# Reading the interface of a minibinder for a DUF469 protein

The target is a DUF469 family protein from Pseudomonadota, or possibly one domain of it. The binding site spans several strands, one rich in glycine, along with a neighboring helix and loops.

Target sequence: MAKQRSRRLRKKLYTGEFVVLGFEFSCTLAMESETEIDALVESFTAFIEDRNLLLGGGVNSTSFGGFVVAAGRYDSPSEDDRAAVQKWLSEQAKCSDVVVSELADINQSE

Starting binder, 79 residues: SNRFFYTRFIDFDDSPEIKNLFLEGVDTLEDLAANGTREEFREAIEEYKRRAEELRPQMSSQAQYEFEMMFFFAEWLDQ

The two are predicted to dock like this:
């Protein structure tokens, strides 16, 4: 079954007038301490904010993933933003198996 | 150990009450994700949704968007 929670969230948001486009990212981590995780999150967040994007996600010692949307309601991330995120994560020594999705409506998980 | 986090991004020019509610929500959800139970986390999402809904008529479009995204991220991770 497709993710029921994505469809439930769309129902709850009921904005109806505007599609919010975003993209998902994920990678495998080989983190050895909470300090390393904190440093990764802090630097990635700064990188995202410098591009006028909004980030939410999850992280632990072996996994890092989340969603990126535009900071502005009427904006969307660009293909350049997707490429930048792929590059940034791939340059991290302890990140592997980097995946960055296509842009899509965040309320649909096709 | 850590499951998720949010950015503390604010790009809206709303009243201090609205800005403070957003920042309080982000901080509370991040703390509960790290240190609380799943039930505490879910209860906090619903509480902040209720408080945000009370202020929604006073929110700019951008504030509404950023609250919606905060709840989207929290619920995405609660699954």
């Amino acid at each position: 079954m497709a993710k029921q929670r994505s469809r439930r969230l769309r129902k709850k948001l009921y904005t109806g007038e505007f599609v919010v486009l975003g993209f998902e990212f994920s990678c495998t981590l080989a983190m050895e301490s909470e300090t390393e995780i904190d440093a990764l999150v802090e630097s990635f967040t700064a990188f995202i904010e410098d591009r006028n994007l909004l980030l939410g996600g999850g992280v632990n010692s072996t996994s890092f993933g989340g969603f990126v949307v535009a900071a502005g309601r009427y904006d969307s991330p660009s293909e350049d933003d997707r490429a930048a995120v792929q590059k940034w994560l791939s340059e991290q020594a302890k990140c592997s198996d980097v995946v960055v999705s296509e842009l899509a409506d965040i309320n649909q998980s096709e | 150990s850590n499951r998720f986090f949010y950015t503390r991004f604010i790009d809206f020019d709303d009243s201090p009450e609205i800005k403070n509610l957003f920042l309080e929500g982000v901080d509370t959800l991040e703390d509960l994700a790290a240190n609380g139970t799943r039930e505490e986390f879910r209860e906090a999402i619903e509480e902040y949704k209720r408080r945000a809904e009370e202020l929604r008529p006073q929110m700019s479009s951008q504030a509404q968007y950023e609250f919606e995204m905060m709840f989207f991220f929290a619920e995405w991770l609660d699954q």

The binder's first strand pairs with target residues L55 to V59, while its third helix lies across the sheet and reaches the loop around target R73. Every structure here, and every gain, loss or tie, is a computational estimate rather than a measurement. Each mutant is built on and compared with the best design so far, called the template. All changes are in the binder.

## 1. F4L and Y65R

F4 grazes target G57 to V59. Y65, in helix 3, rests against target V20, G72 and R73 and hydrogen-bonds to the A70 backbone. Does this mutant gain or lose predicted affinity?

Result: It loses predicted affinity. L4 remains peripheral, while R65 keeps only target R73. Losing the tyrosine's fit may be responsible, though neither change is isolated.

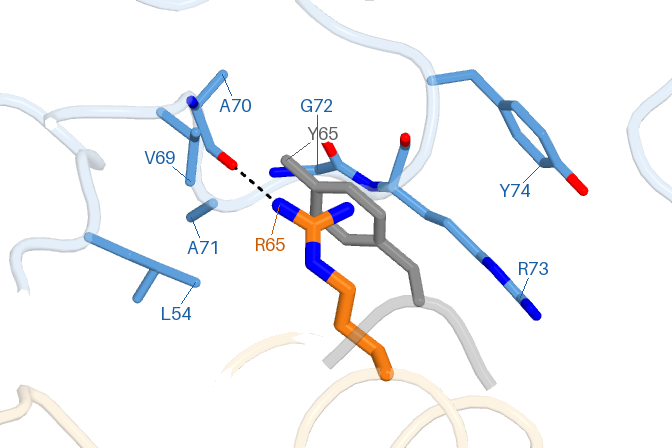
Y65R near target A70 to R73, with the old side chain gray, the new one orange and target residues blue. Here and below, any dashes link polar atoms that lie close in one sampled model; the text counts only contacts that most of the models share.

## 2. N2L and F5M

N2 brushes target V59 and N60; the strand's F5 nestles against target V41, L55, G57 and F64. True or false: these changes boost predicted affinity.

Result: False; it stays about level. L2 makes little contact. M5 keeps most of the packing and the backbone bond to target G57, suggesting the ring is dispensable.

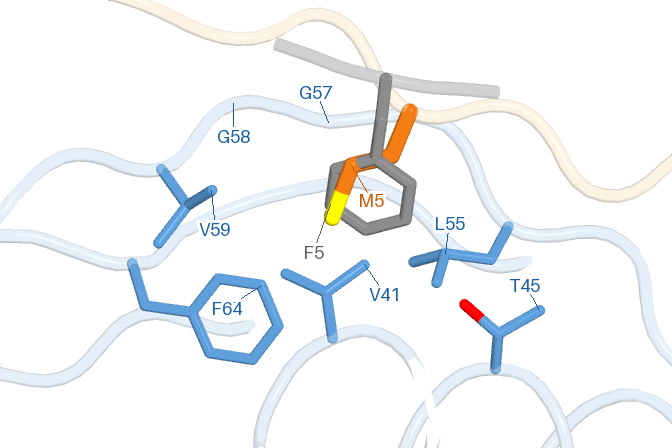
F5M beside target V41, L55, G57 and F64.

## 3. K49E and Q79M

K49, in helix 2, sits near the like-charged target K12; the terminal Q79 contacts target R5. Should these changes go forward?

Result: Optional; predicted binding seems unaffected, and the template stays. Binder E49 forms a salt bridge with target R8, and M79 meets target M1, contacts that are perhaps too peripheral to matter.

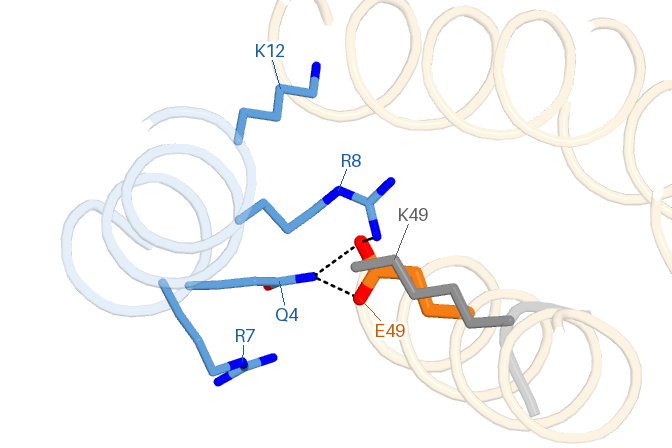
K49E near target R8 and K12.

## 4. M69Q

M69, in helix 3, lies among target V20, L54, V69 and I106. Does predicted affinity rise or fall with glutamine?

Result: It falls sharply. Q69 finds no stable contact, and the binder shifts. A polar amide probably suits this hydrophobic patch poorly, despite its similar size.

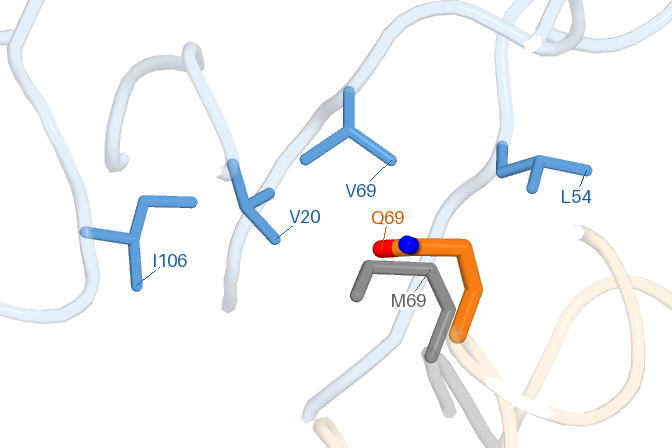
M69Q with target V20, L54, V69 and I106.

## 5. Y65D and E68P

Y65 lies along target A70 to R73, while nearby E68 skims target L13, T15 and R73. True or false: this pair strengthens modelled binding.

Result: False; modelled binding weakens. D65 forms a salt bridge with target R73 but loses the ring's other contacts, and P68 has no steady partner. Proline may also disturb the helix.

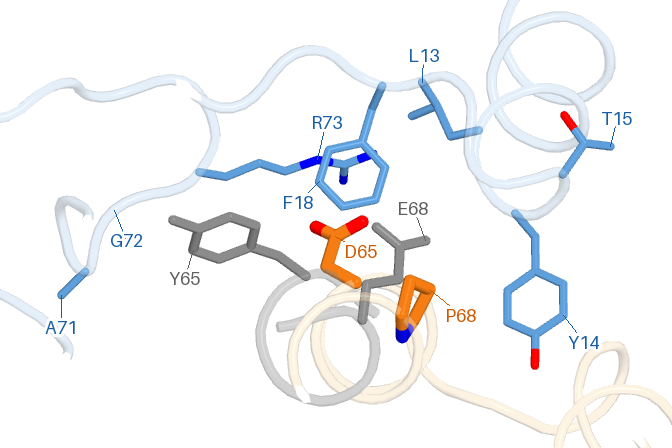
Y65D and E68P near target L13, T15 and R73.

## 6. Y65E and F73N

Y65 contacts target V20 and the R73 loop; farther along helix 3, F73 covers target L55, G56 and F67. Should this mutant advance?

Result: No; predicted binding suffers greatly. The binder cannot be placed reliably, so new contacts are unknown. Replacing both rings with polar groups plausibly removes too much packing.

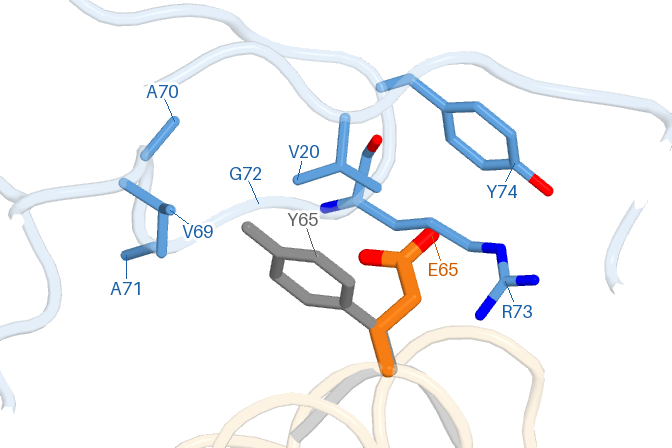
Y65E laid onto the template's pose, near target V20 and R73.

## 7. N2K and Y65L

N2 lies loosely by target V59 and N60, and Y65 supplies both packing and a bond to the target A70 backbone. Is predicted affinity gained or lost?

Result: It is lost, by a wide margin. K2 stays marginal, and L65 settles against target L54 and A71 instead of tyrosine's partners. Hydrophobicity alone seems insufficient at position 65, although N2K may contribute.

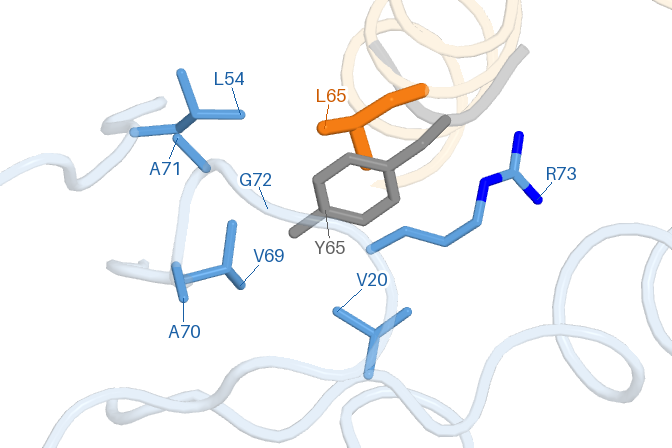
Y65L among target V20, L54, A70 and A71.

## 8. E68L and E75D

In helix 3, E68 hardly engages the target, while E75 touches target L9 and forms a salt bridge with target K12. True or false: these changes raise computed affinity.

Result: False; it holds roughly steady. L68 meets target Y14 and T15, while the shorter D75 loses its partners. The effects may cancel, or both may be small.

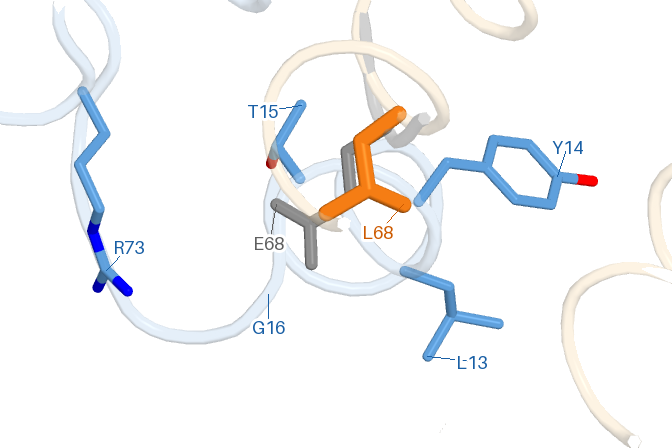
E68L beside target Y14 and T15.

## 9. F4I

F4, in the binder's strand, only skims target G57 to V59. Should isoleucine go forward?

Result: Yes; predicted binding improves, and this becomes the template. I4 also makes little contact, but R3 gains packing against target V59 and T7 another bond to the target L55 backbone. A β-branched side chain may help set the strand's shape.

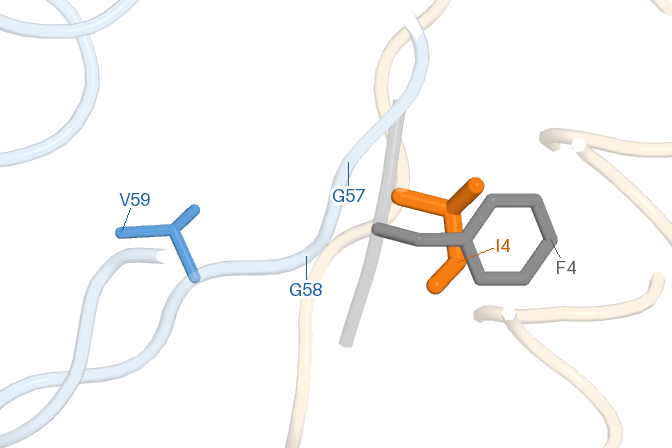
F4I beside target G57, G58 and V59.

## 10. N2L

In this template, the loop residue N2 hydrogen-bonds to target N60. Does leucine gain or lose predicted affinity?

Result: It loses predicted affinity. L2 leans on target G58 and V59, but its side chain cannot hydrogen-bond. The starting design lacks that bond, which may explain why mutant 2 tolerates the same change.

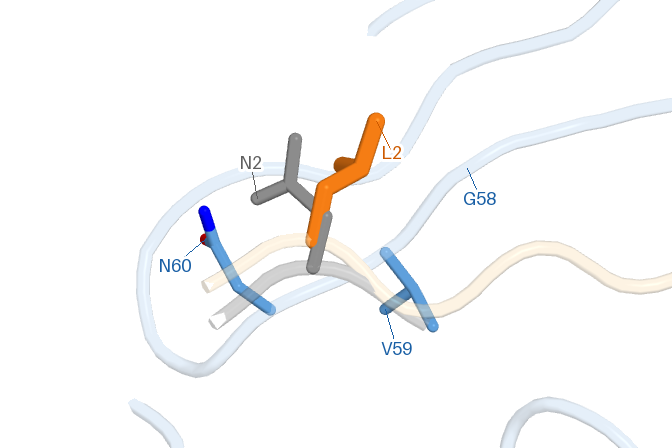
N2L near target G58, V59 and N60.

## 11. R3L and F5Q

R3 forms salt bridges with target E34 and D38 and a backbone bond with target V59. F5 covers the patch around target V41 and pairs with target G57. True or false: this mutant improves predicted affinity.

Result: False; it goes down. L3 retains only packing against target V59, and Q5 against target V41. Lost charge pairing and lost backbone bonds could both contribute.

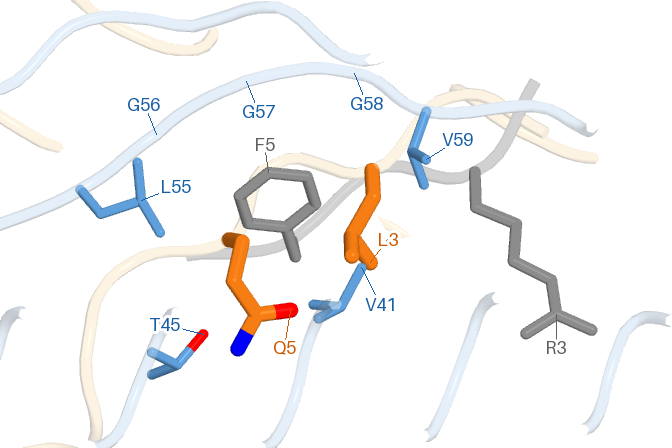
R3L and F5Q near target V41, G57 and V59.

## 12. R3Y and R56F

R3 engages the acidic target E34 and D38; R56, in helix 2, sits near the like-charged target R73. Should these changes be kept?

Result: No; they seem to undermine modelled binding. Y3 makes only glancing contact, and F56 has no steady partner. The binder shifts and I4 pairs with target G57, suggesting that the strand slips without its arginine.

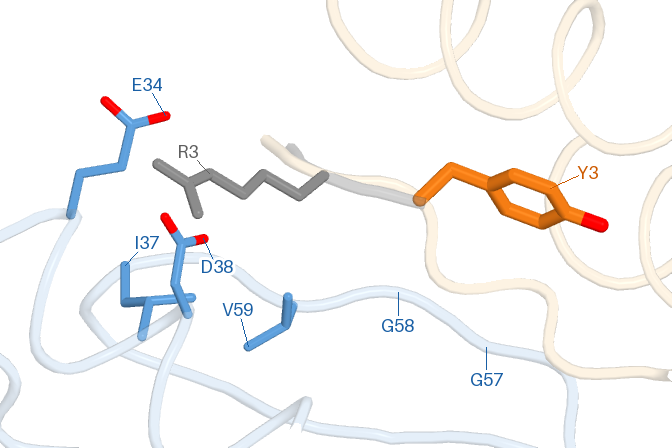
R3Y with target E34, D38 and V59.

## 13. Y6Q and E66R

The strand's Y6 brushes target L55 and G56, and E66 in helix 3 grazes target A71. Does predicted affinity rise or fall?

Result: It rises, and both changes join the template. Q6 stays marginal, while R66 and Y65 now lie against target L54. Arginine's long aliphatic stem may help, but neither change is tested alone.

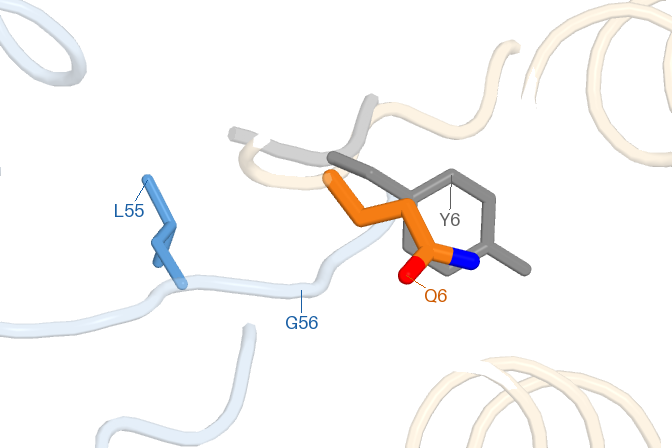
Y6Q beside target L55 and G56.

## 14. I4F and L77F

I4 skims target G57 and G58, while L77, late in helix 3, rests on target G57. True or false: two phenylalanines boost predicted affinity.

Result: True; it goes up, making this the template. The restored F4 hardly touches the target, but F77 covers target G58 and W76 regains target G57. Glycines leave the backbone exposed, which may suit flat rings.

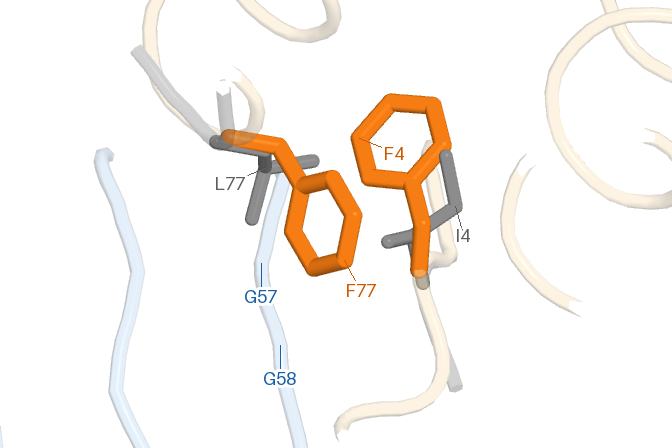
I4F and L77F with target G57 and G58.

## 15. Q64R

Q64, in helix 3, just reaches target R73. Should arginine go forward?

Result: Optional; predicted binding seems unchanged, so the template stands. R64 has no lasting contact, suggesting this position contributes little.

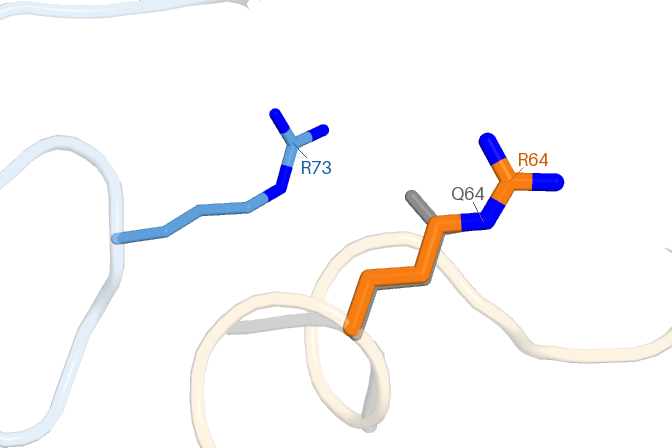
Q64R near target R73.

## 16. S61Q

S61, early in helix 3, hydrogen-bonds to target R73 and Y74. Does glutamine gain or lose predicted affinity?

Result: Neither; it is essentially conserved. Q61 bonds to the same two residues, so it probably fills the same role.

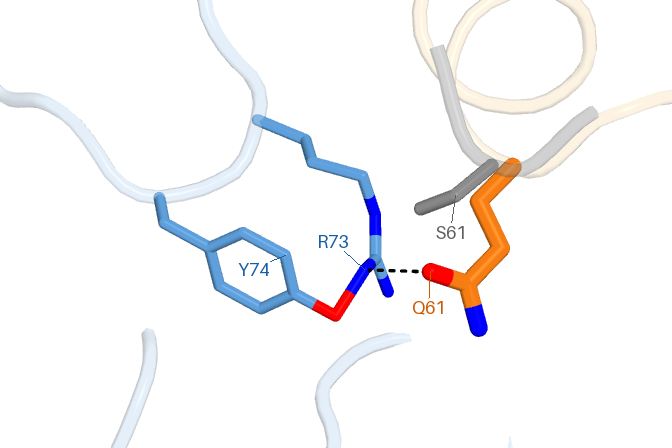
S61Q beside target R73 and Y74.

## 17. F4T and R56K

F4 grazes target G57, and R56 now has no steady partner. True or false: this pair raises modelled affinity.

Result: False; it stays about level. T4 bonds to the target G57 backbone, K56 remains unengaged, and R3 loses its packing against target V59. The gain and loss may offset each other.

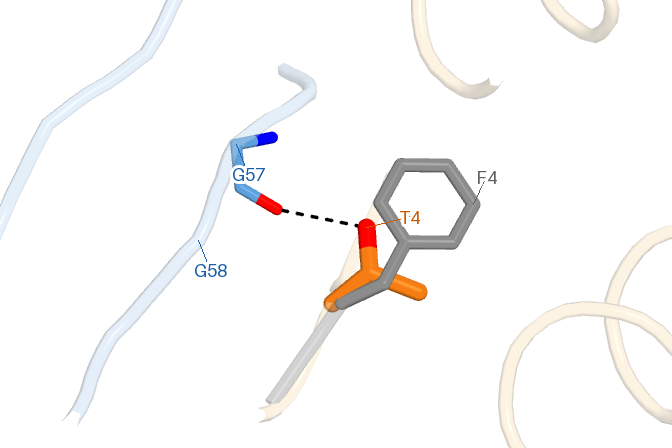
F4T near target G57 and G58.

## 18. F5K and S61E

F5 spreads over a patch including target V41, L55 and F64, while S61 bonds to target R73 and Y74. Should this mutant advance?

Result: Optional; predicted binding seems unaffected, and the template stays. K5 keeps only target V41 and the backbone bond to target G57; E61 contacts target R73 and Y74. Strand pairing may matter more than the ring, or E61 may compensate.

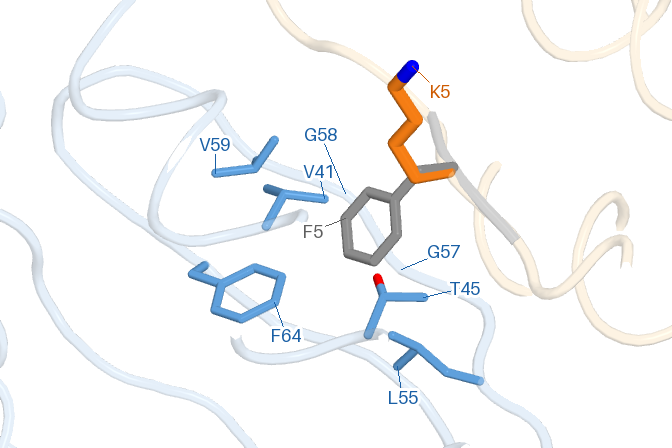
F5K among target V41, L55, G57 and F64.

## What this target wants

The best design overall is mutant 14, whose predicted binding is far better than the start's. It carries Y6Q, E66R and L77F, with position 4 back to phenylalanine.

Final sequence: SNRFFQTRFIDFDDSPEIKNLFLEGVDTLEDLAANGTREEFREAIEEYKRRAEELRPQMSSQAQYRFEMMFFFAEWFDQ

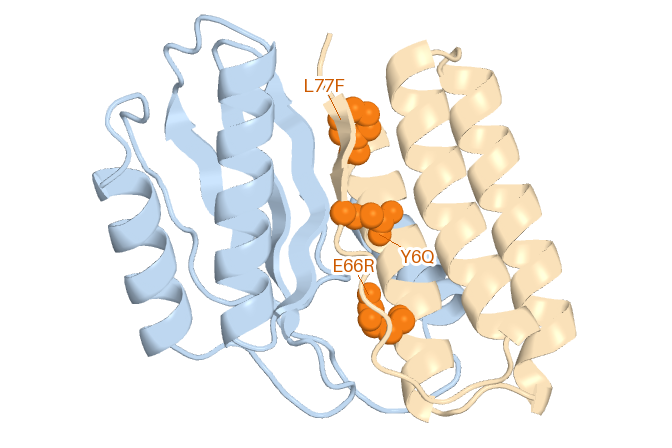
The final complex, with the target pale blue, the binder pale orange and side chains that differ from the start as orange spheres.

In helix 3, the predictions favor a hydrophobic M69 against target L54, V69 and I106, and a tyrosine at 65 that both packs and hydrogen-bonds. The best design also lays the aromatic F72, F73, W76 and F77 over target F67 and the nearby glycines, and R66 against target L54, though their individual contributions are unresolved. Position 61 accepts several polar side chains that reach target Y74.

Along the binder's strand and its flanks, the predictions favor backbone pairing through positions 3, 5 and 7, asparagine at 2 for target N60, and arginine at 3 for target E34 and D38. Side chains at 4 and 5 can vary while that pairing survives.

The predictions argue against putting a polar residue at 69, stripping the ring from 65 (with or without that at 73), or trading the polar contacts of N2 and R3 for hydrophobic bulk.